# Designing a minibinder against the ubiquitin–eL40 fusion

A binder for this site on the ubiquitin–ribosomal protein eL40 fusion protein has to cover two surfaces at once: a sheet with exposed aliphatic side chains and a helix rich in leucine and tyrosine. Both are edged with basic groups, so the problem is to bury nonpolar surface without stranding polar atoms. All structures and binding outcomes here are computed estimates, and none has been measured.

Target sequence: MHIFVRTLTRTISCSVEPTDTIESIKNEIRDRDGPPGDQQRLLFQGRQLEDSQTVYHYNIQAHNTIHMVLRLNGGVPNRMLDPYLKALAEKYNSKMLICRKCYARNHLKAHNCRKCKSSDLRPKKILDDKRV

Starting binder: PESAEIIEELIIFENYVEQIEYMTKKQLKILLKALQLFLETLENDPNTSRRTIRRVKRNIRKVIRRIKRLQ

The two are predicted to dock like this:
Amino acid sequence: MHIFVRTLTRTISCSVEPTDTIESIKNEIRDRDGPPGDQQRLLFQGRQLEDSQTVYHYNIQAHNTIHMVLRLNGGVPNRMLDPYLKALAEKYNSKMLICRKCYARNHLKAHNCRKCKSSDLRPKKILDDKRV
Amino acid sequence: PESAEIIEELIIFENYVEQIEYMTKKQLKILLKALQLFLETLENDPNTSRRTIRRVKRNIRKVIRRIKRLQ
């Protein structure tokens, strides 16, 4: 069966069986240019997944998504952590609308600007934060 | 009712906040910005619970305190 691993930088589709261990999932992530298994923390439904346990133990089913976060104890290099933090910030930066008239920030489901009531809203761009 | 997606994102943030002692000041500022944007998104979403907003605000305070200790 196939499950998804979301790493904040990309999503990986993993082929797994219920009898496979969490360690085998970490090895597949590593083999696809991810971090070493000892630098991976896998999360499913708010639970950290233990290496020795099986997919079945956590009731992970086809098309479920598990999340990978970096384990930082032991000195993870800056080049490895910085892309994950930047991806996290950019994800929420793009979840807003900017009013073209007053430049106020609005939620994605807004039909009108909360400040000026204009309907002229656009997705927030990275350049909106770089102005000095 | 708030979505499972919001709770999963909060848990991801909390996992990094638990590890702020291993981060540089630059990395902490990026994490703080991400948390502040996440909070703004949640405050503009009518389905988000007060409990979730309080949890995010608590995590923001933890990161701010850590940045101040590094000054």
């Amino acid at each position: 069966m196939h499950i998804f691993v979301r790493t904040l930088t990309r999503t990986i589709s993993c082929s797994v069986e219920p009898t496979d261990t969490i360690e085998s999932i970490k090895n597949e992530i590593r083999d696809r240019d991810g971090p070493p298994g000892d630098q991976q923390r896998l999360l499913f439904q708010g639970r950290q997944l233990e290496d020795s346990q099986t997919v079945y133990h956590y009731n992970i089913q086809a098309h479920n998504t598990i999340h990978m976060v970096l384990r930082l104890n032991g000195g993870v290099p800056n080049r490895m952590l910085d892309p994950y933090l930047k991806a996290l910030a950019e994800k929420y930066n793009s979840k807003m609308l900017i009013c073209r008239k007053c430049y106020a920030r609005n939620h994605l489901k807004a039909h009108n600007c909360r400040k000026c009531k204009s309907s002229d809203l656009r997705p927030k761009k990275i350049l909106d934060d770089k102005r000095v | 009712p708030e979505s499972a997606e919001i709770i999963e994102e909060l848990i991801i943030f909390e996992n990094y906040v638990e590890q702020i002692e291993y981060m540089t000041k630059k990395q902490l500022k990026i994490l703080l910005k991400a948390l502040q944007l996440f909070l703004e998104t949640l405050e503009n979403d009518p389905n988000t619970s007060r409990r979730t907003i309080r949890r995010v605000k608590r995590n923001i305070r933890k990161v701010i305190r850590r940045i101040k200790r590094l000054q």

The 71-residue binder meets the target through its first two helices. Each mutant is compared with the parent, the best design up to that point.

## 1. Y16→N and F38→N

Binder Y16, in helix 1, rests against the target's V69, L70 and L81 and hydrogen-bonds to the L70 backbone. Binder F38, in helix 2, lies on target Y92. Replacing both with asparagine is predicted to weaken binding greatly, and the parent stays. No reliable pose emerges. Two small amides probably cannot cover what the rings did, though their effects cannot be separated.

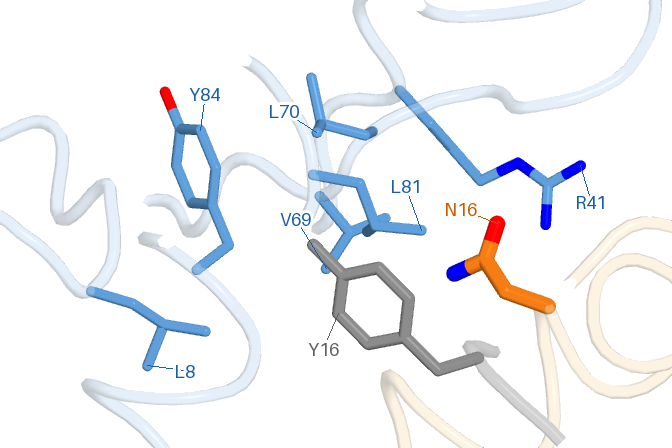
Y16→N, overlaid on the parent's pose, near target V69, L70 and L81, with the old side chain gray, the new one orange and the target blue. The close-ups each come from a single predicted structure, whose polar contacts are dashed; a bond that most other predictions lack is treated as absent in the text.

## 2. F13→S and F38→W

Binder F13, in helix 1, touches the target's L88 and Y92, the latter shared with binder F38. This mutant is far less likely to bind, by the model, and is dropped. Its placement is uncertain. Serine may leave a hollow, or tryptophan may crowd its neighbors; this pair alone cannot say.

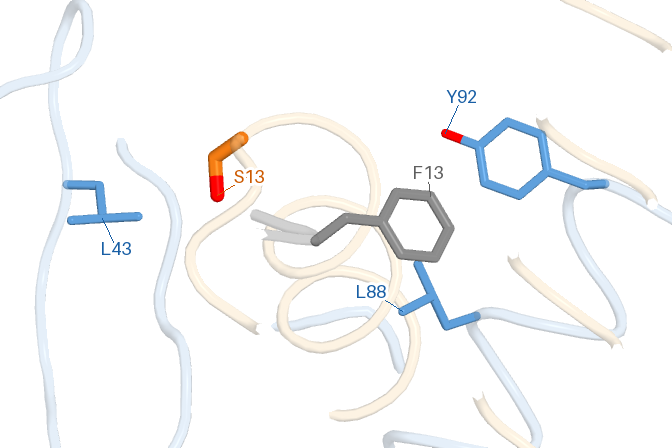
F13→S, overlaid on the parent's pose, with target L43, L88 and Y92.

## 3. N15→H

In helix 1, binder N15 hydrogen-bonds to target R41 and touches L43 and V69 on the sheet. Histidine is predicted to be harmless but no improvement, so asparagine stays. The ring keeps the hydrogen bond and the L43 contact, and leans on R41 instead of V69. Either side chain can accept a hydrogen bond from arginine, which may explain the tie.

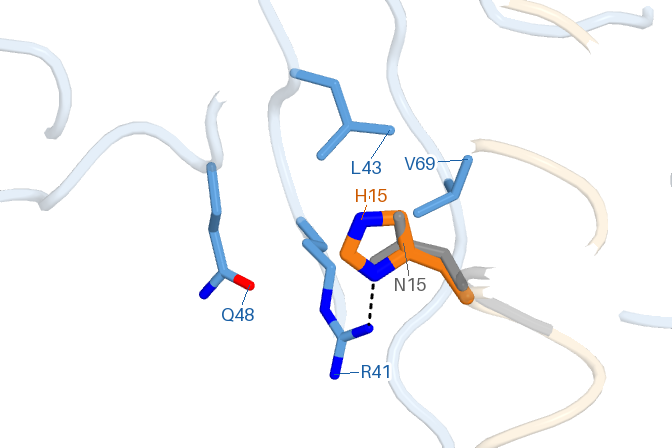
N15→H beside target R41, L43 and V69.

## 4. N15→E and Y16→F

These binder neighbors hydrogen-bond to the target's R41 and L70 backbone, respectively. The double change is expected to hurt and is not kept. The model cannot place the mutant with confidence. Phenylalanine lacks the hydroxyl that presumably bonds to L70, while glutamate, though complementary to arginine, brings a charge close to target L43 and V69. Either could be costly.

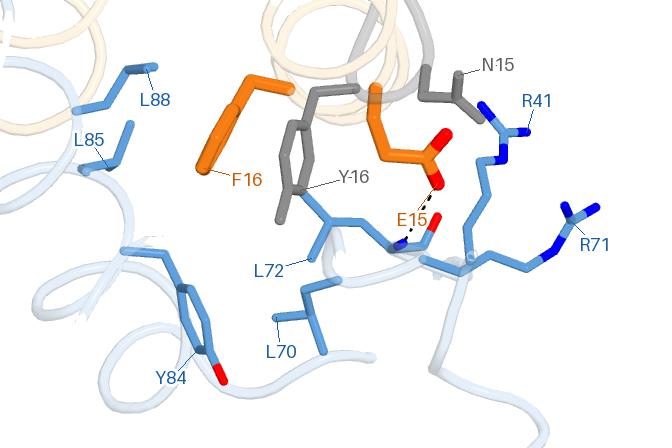
Y16→F and N15→E near target R41, L70, L85 and L88.

## 5. E9→I and E18→D

Both binder glutamates form salt bridges from helix 1: E9 with target K91 and E18 with target R41. E9 also touches and hydrogen-bonds to target Y92. Predicted binding hardly moves, and the parent is retained. I9 still rests on Y92, while the shorter D18 has no lasting partner. Neither bridge seems essential, perhaps because water competes well for such charges.

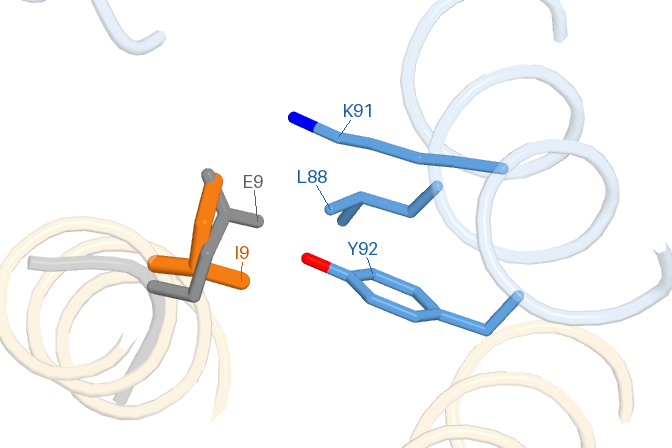
E9→I beside target L88, K91 and Y92.

## 6. L37→M

Binder L37, in helix 2, lies against the target's Y92 and N93. With methionine, the design is expected to be neither a stronger nor a weaker binder, and leucine remains. M37 keeps Y92 and reaches R105 instead of N93, apparently an even trade.

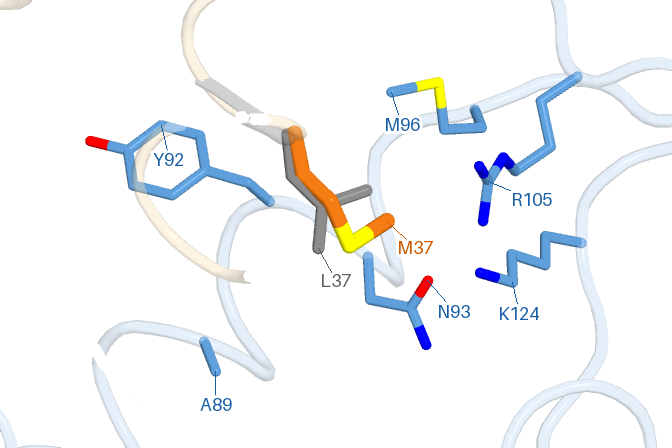
L37→M among target Y92, N93 and R105.

## 7. Q19→W

From helix 1, binder Q19 hydrogen-bonds to the target backbone at L70 and L72 and touches the L72 side chain. Tryptophan is predicted to weaken binding and is discarded. There is no dependable pose to inspect. An amide can both donate and accept hydrogen bonds, whereas the bulky indole only donates, so it probably suits this exposed backbone poorly.

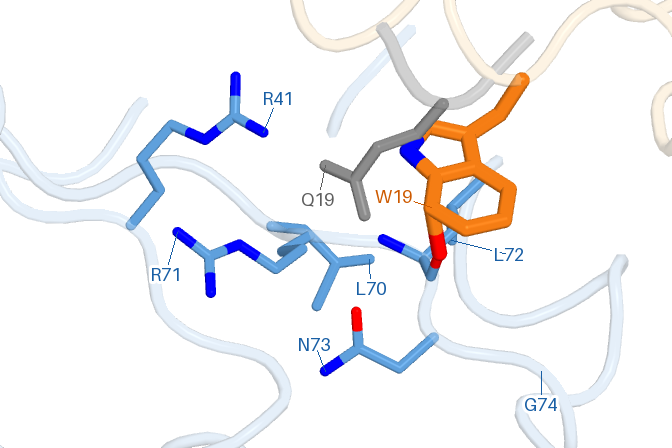
Q19→W near target L70, R71 and L72.

## 8. I12→Y

Binder I12, in helix 1, sits on the target's sheet at H67 and V69. The model rates the tyrosine mutant less likely to bind, so the parent stands. No convincing arrangement of the complex is found. A long ring with a polar tip may not fit where a compact aliphatic group does.

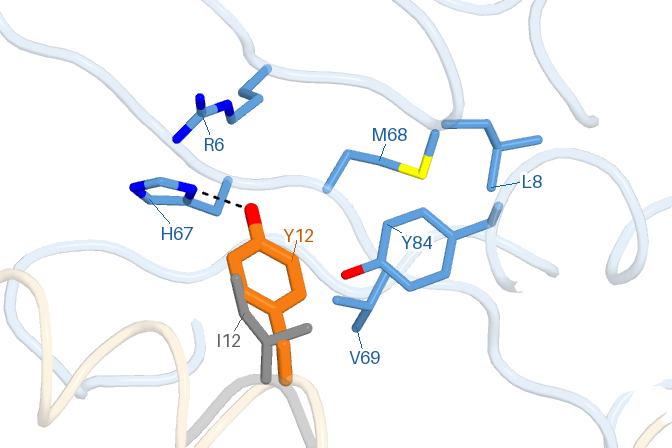
I12→Y near target H67, V69 and Y84.

## 9. F38→W

Here the binder phenylalanine that rests on target Y92 changes alone. Tryptophan is predicted to strengthen binding, and this mutant becomes the parent. W38 has the same partner, so the gain plausibly comes from a broader ring covering more of it. This also points to F13→S as the likely liability in mutant 2.

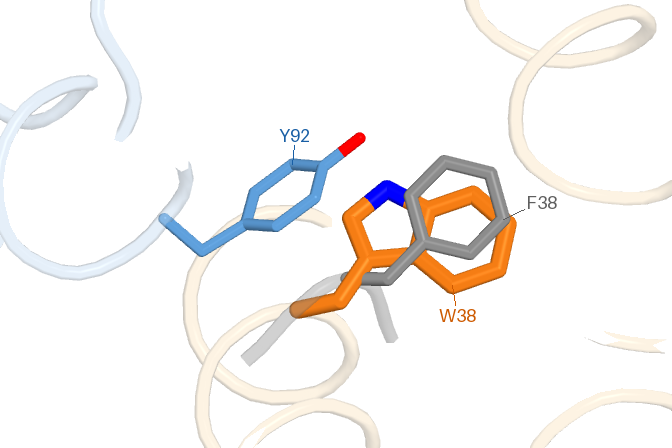
F38→W against target Y92.

## 10. E9→M and Q36→R

Binder E9 pairs with target K91 and bonds to target Y92, while binder Q36, in helix 2, has no regular partner. Together the changes are expected to help, and both are carried forward.

M9 lies along K91 and Y92, and R36 stays free of the target. Elsewhere, binder E40 picks up target M96 and binder Y22 leaves target N73. Flexible methionine may cover the lysine's hydrocarbon stem better than the isoleucine of mutant 5, but neither change is isolated, and arginine could act through charge or helix stability.

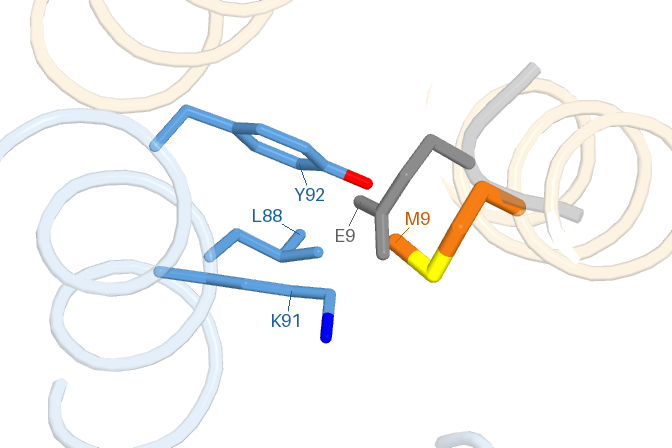
E9→M beside target L88, K91 and Y92.

## 11. N44→S

Binder N44, in helix 2, touches target H107. Serine leaves predicted binding about where it was and is not adopted. S44 contacts N106 and H107 and hydrogen-bonds to the H107 backbone, and binder D45 also reaches H107. These additions lie at the rim, where they may be worth little.

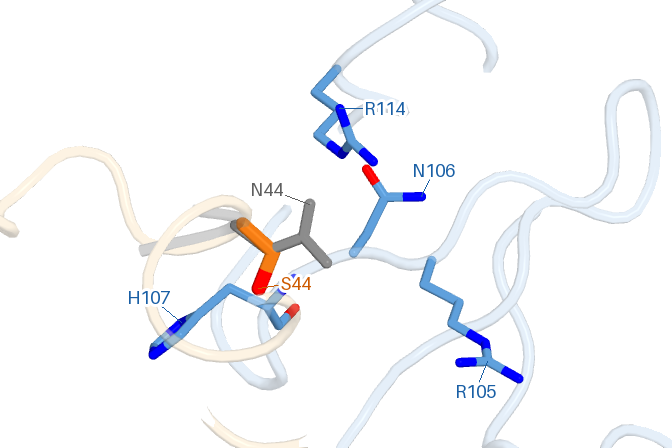
N44→S near target N106 and H107, with the parent overlaid on the mutant's pose.

## 12. E8→Q and F13→L

In helix 1, binder E8 touches and hydrogen-bonds to target H67, while binder F13 spans target L88 and Y92. The pair is predicted to be very harmful, and the parent holds.

Q8 touches R6 and H67 without the hydrogen bond, and L13 reaches only L88. Binder Y22 regains target N73, but binder N15, L31 and E40 lose packing against target R41, L85 and M96, respectively. A smaller residue at 13 may unsettle both helices, consistent with mutant 2, though Q8 could contribute.

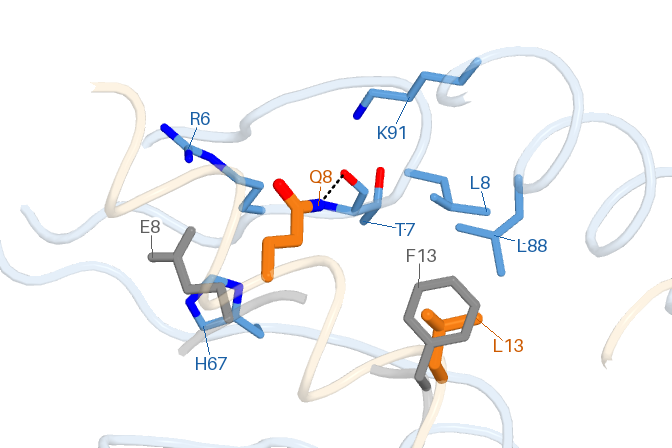
E8→Q and F13→L near target R6, H67 and L88, with the parent overlaid on the mutant's pose.

## 13. I30→T

Binder I30, in helix 2, leans on target L85. Threonine is expected neither to help nor to hurt, so isoleucine stays. T30 keeps that contact, although binder E40 slips off target M96. A smaller branched side chain seems sufficient here.

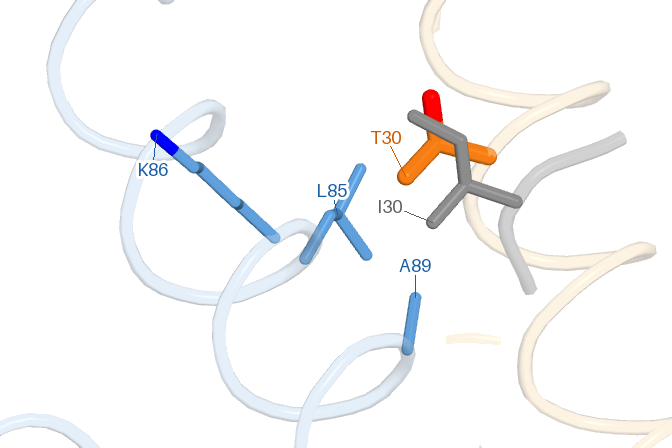
I30→T beside target L85, K86 and A89.

## 14. I11→M and L37→N

Binder I11, in helix 1, touches only target G46, while binder L37 now contacts target Y92, N93 and M96. This mutant is expected to be a stronger binder and becomes the parent.

M11 extends across the target's L43, G46 and R47, and N37 exchanges its packing for a hydrogen bond to the target's A89 backbone. Binder Y22 recovers target N73, while binder F13 and N15 stop packing against target Y92 and R41, respectively. Wider coverage of the sheet's edge, the new bond, or both could account for the gain.

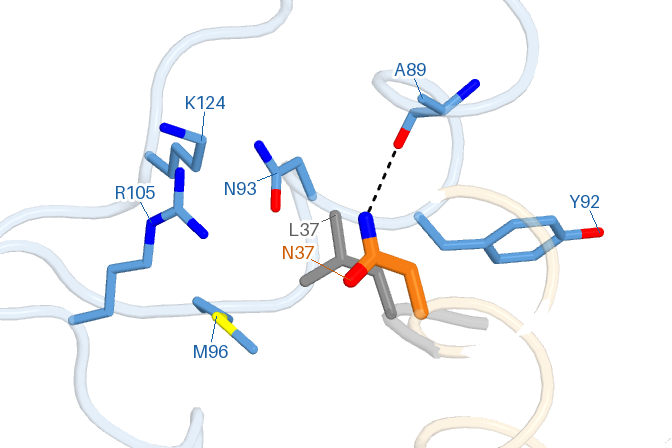
L37→N near target A89, Y92, N93 and M96.

## 15. F13→Y and A34→E

Binder F13 now touches only target L88, and binder A34, in helix 2, fits against target L88 and A89. The changes are predicted to weaken binding sharply, and neither is kept.

Y13 holds on to L88, but E34 touches only A89. Binder L31 loses target L85, and binder N37 loses its backbone bond. A larger, charged residue at 34 may push the helices off the target, and the added hydroxyl at 13 may be hard to bury.

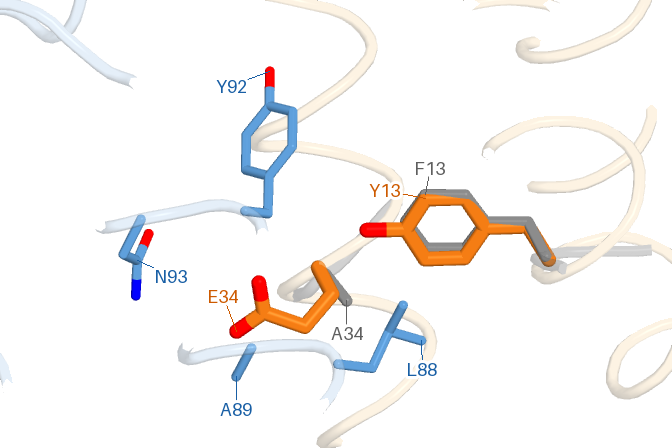
A34→E and F13→Y near target L88, A89 and Y92, with the parent overlaid on the mutant's pose.

## 16. E8→S and T41→E

Binder E8 bonds to target H67, and binder T41, in helix 2, touches target Y92. By the model, this mutant is about as likely to bind as the parent, which stays. S8 touches H67 without the hydrogen bond, and E41 remains on Y92. That bond looks dispensable, casting further suspicion on F13→L in mutant 12.

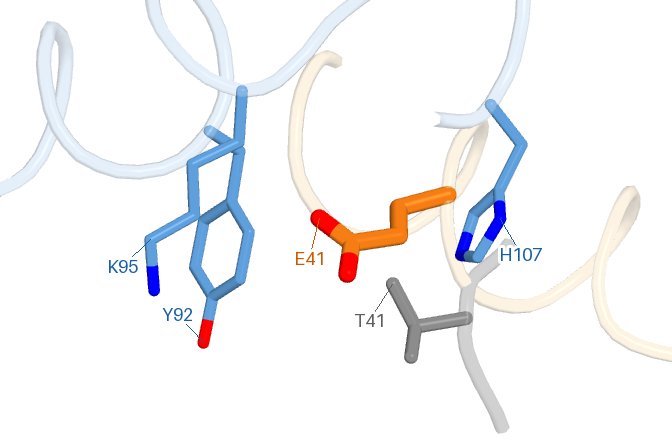
T41→E near target Y92, K95 and H107.

## 17. Y16→T and Q27→E

Binder Y16 bridges the target's V69, L70 and L81. In helix 2, binder Q27 touches target L81 and L85 and hydrogen-bonds to D82 and the N78 backbone. A much weaker binder is expected from this pair, and it is set aside. The pose is too uncertain to read. Threonine probably cannot fill the tyrosine's space, and glutamate would swap a hydrogen-bond donor for a like charge beside target D82.

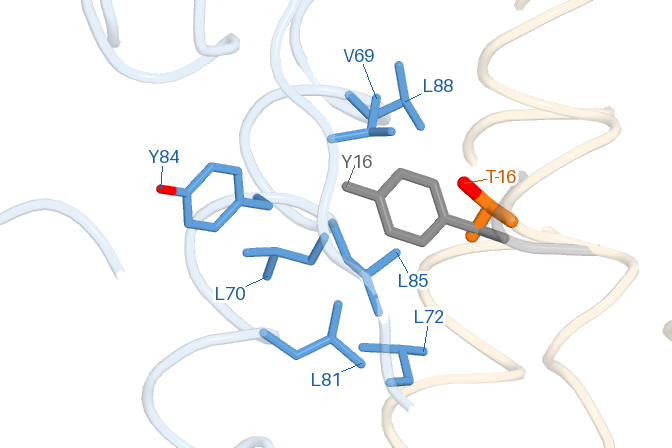
Y16→T, overlaid on the parent's pose, near target V69, L70 and L81.

## 18. E18→Q and W38→I

Binder E18 by now only grazes target R41, while binder W38 covers target Y92. The combination is predicted to be harmful, so the parent continues.

Q18 has no steady partner, and I38 still touches Y92. Binder M9 loses target K91 and binder T41 loses Y92, while binder F13 regains Y92 and binder K29 and L32 reach target V132. Given mutants 5 and 9, losing the large ring is the likelier cause.

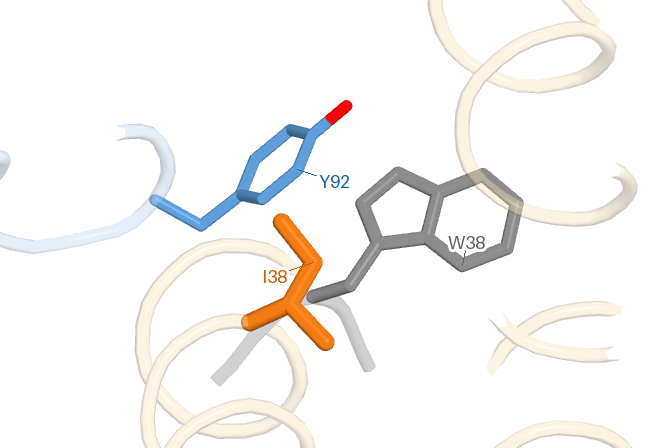
W38→I against target Y92.

## 19. T41→H

Binder T41 sits against target Y92. Histidine makes no clear difference to predicted binding and is not retained. H41 keeps that contact, and binder K29, L32 and R36 engage the target's terminal V132. The chain end may be too mobile to offer much.

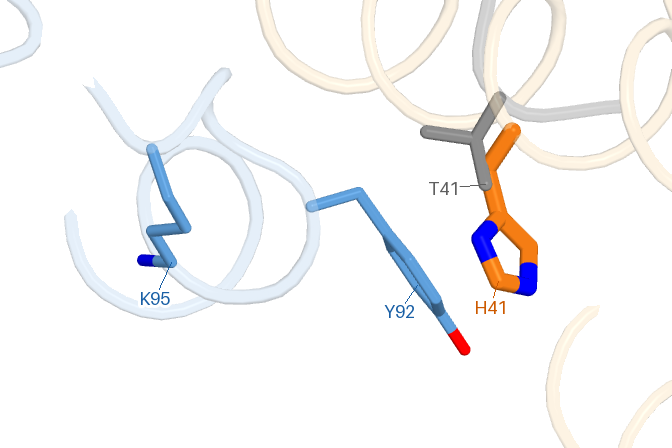
T41→H beside target Y92 and K95.

## What this target wants

The best design is mutant 14, carrying E9→M, I11→M, Q36→R, L37→N and F38→W. It has a confidently modelled interface and is predicted to bind far more strongly than the start.

Final binder: PESAEIIEMLMIFENYVEQIEYMTKKQLKILLKALRNWLETLENDPNTSRRTIRRVKRNIRKVIRRIKRLQ

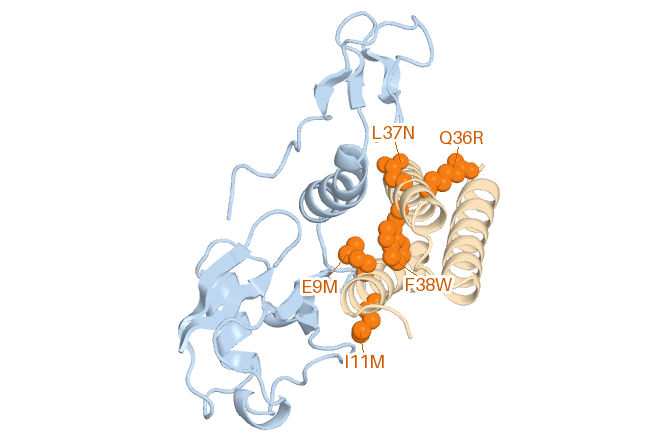
The final complex, with the target pale blue, the binder pale orange and side chains that differ from the start as orange spheres.

Along the target's sheet and adjoining loop, the predictions favor a compact hydrophobe at binder position 12, a hydrogen-bond acceptor at 15 facing target R41, and Y16 and Q19 to satisfy the target backbone around L70 and L72.

Along the target's helix, they favor phenylalanine at binder position 13 against target L88 and tryptophan at 38 against target Y92, the only improvement isolated by a single change. Binder A34 and Q27 appear to supply a small side chain over target A89 and a donor for target D82. The evidence for 13, 16, 27 and 34 comes only from paired changes, as does the support for binder M9, M11, R36 and N37.

Binder positions 8, 18, 30, 41 and 44 look tolerant, and extra rim contacts alone bring no predicted gain. The predictions argue against large aromatics at 12 or 19, smaller side chains at 13, 16 or 38, a hydroxyl on the ring at 13, and acids at 27 or 34.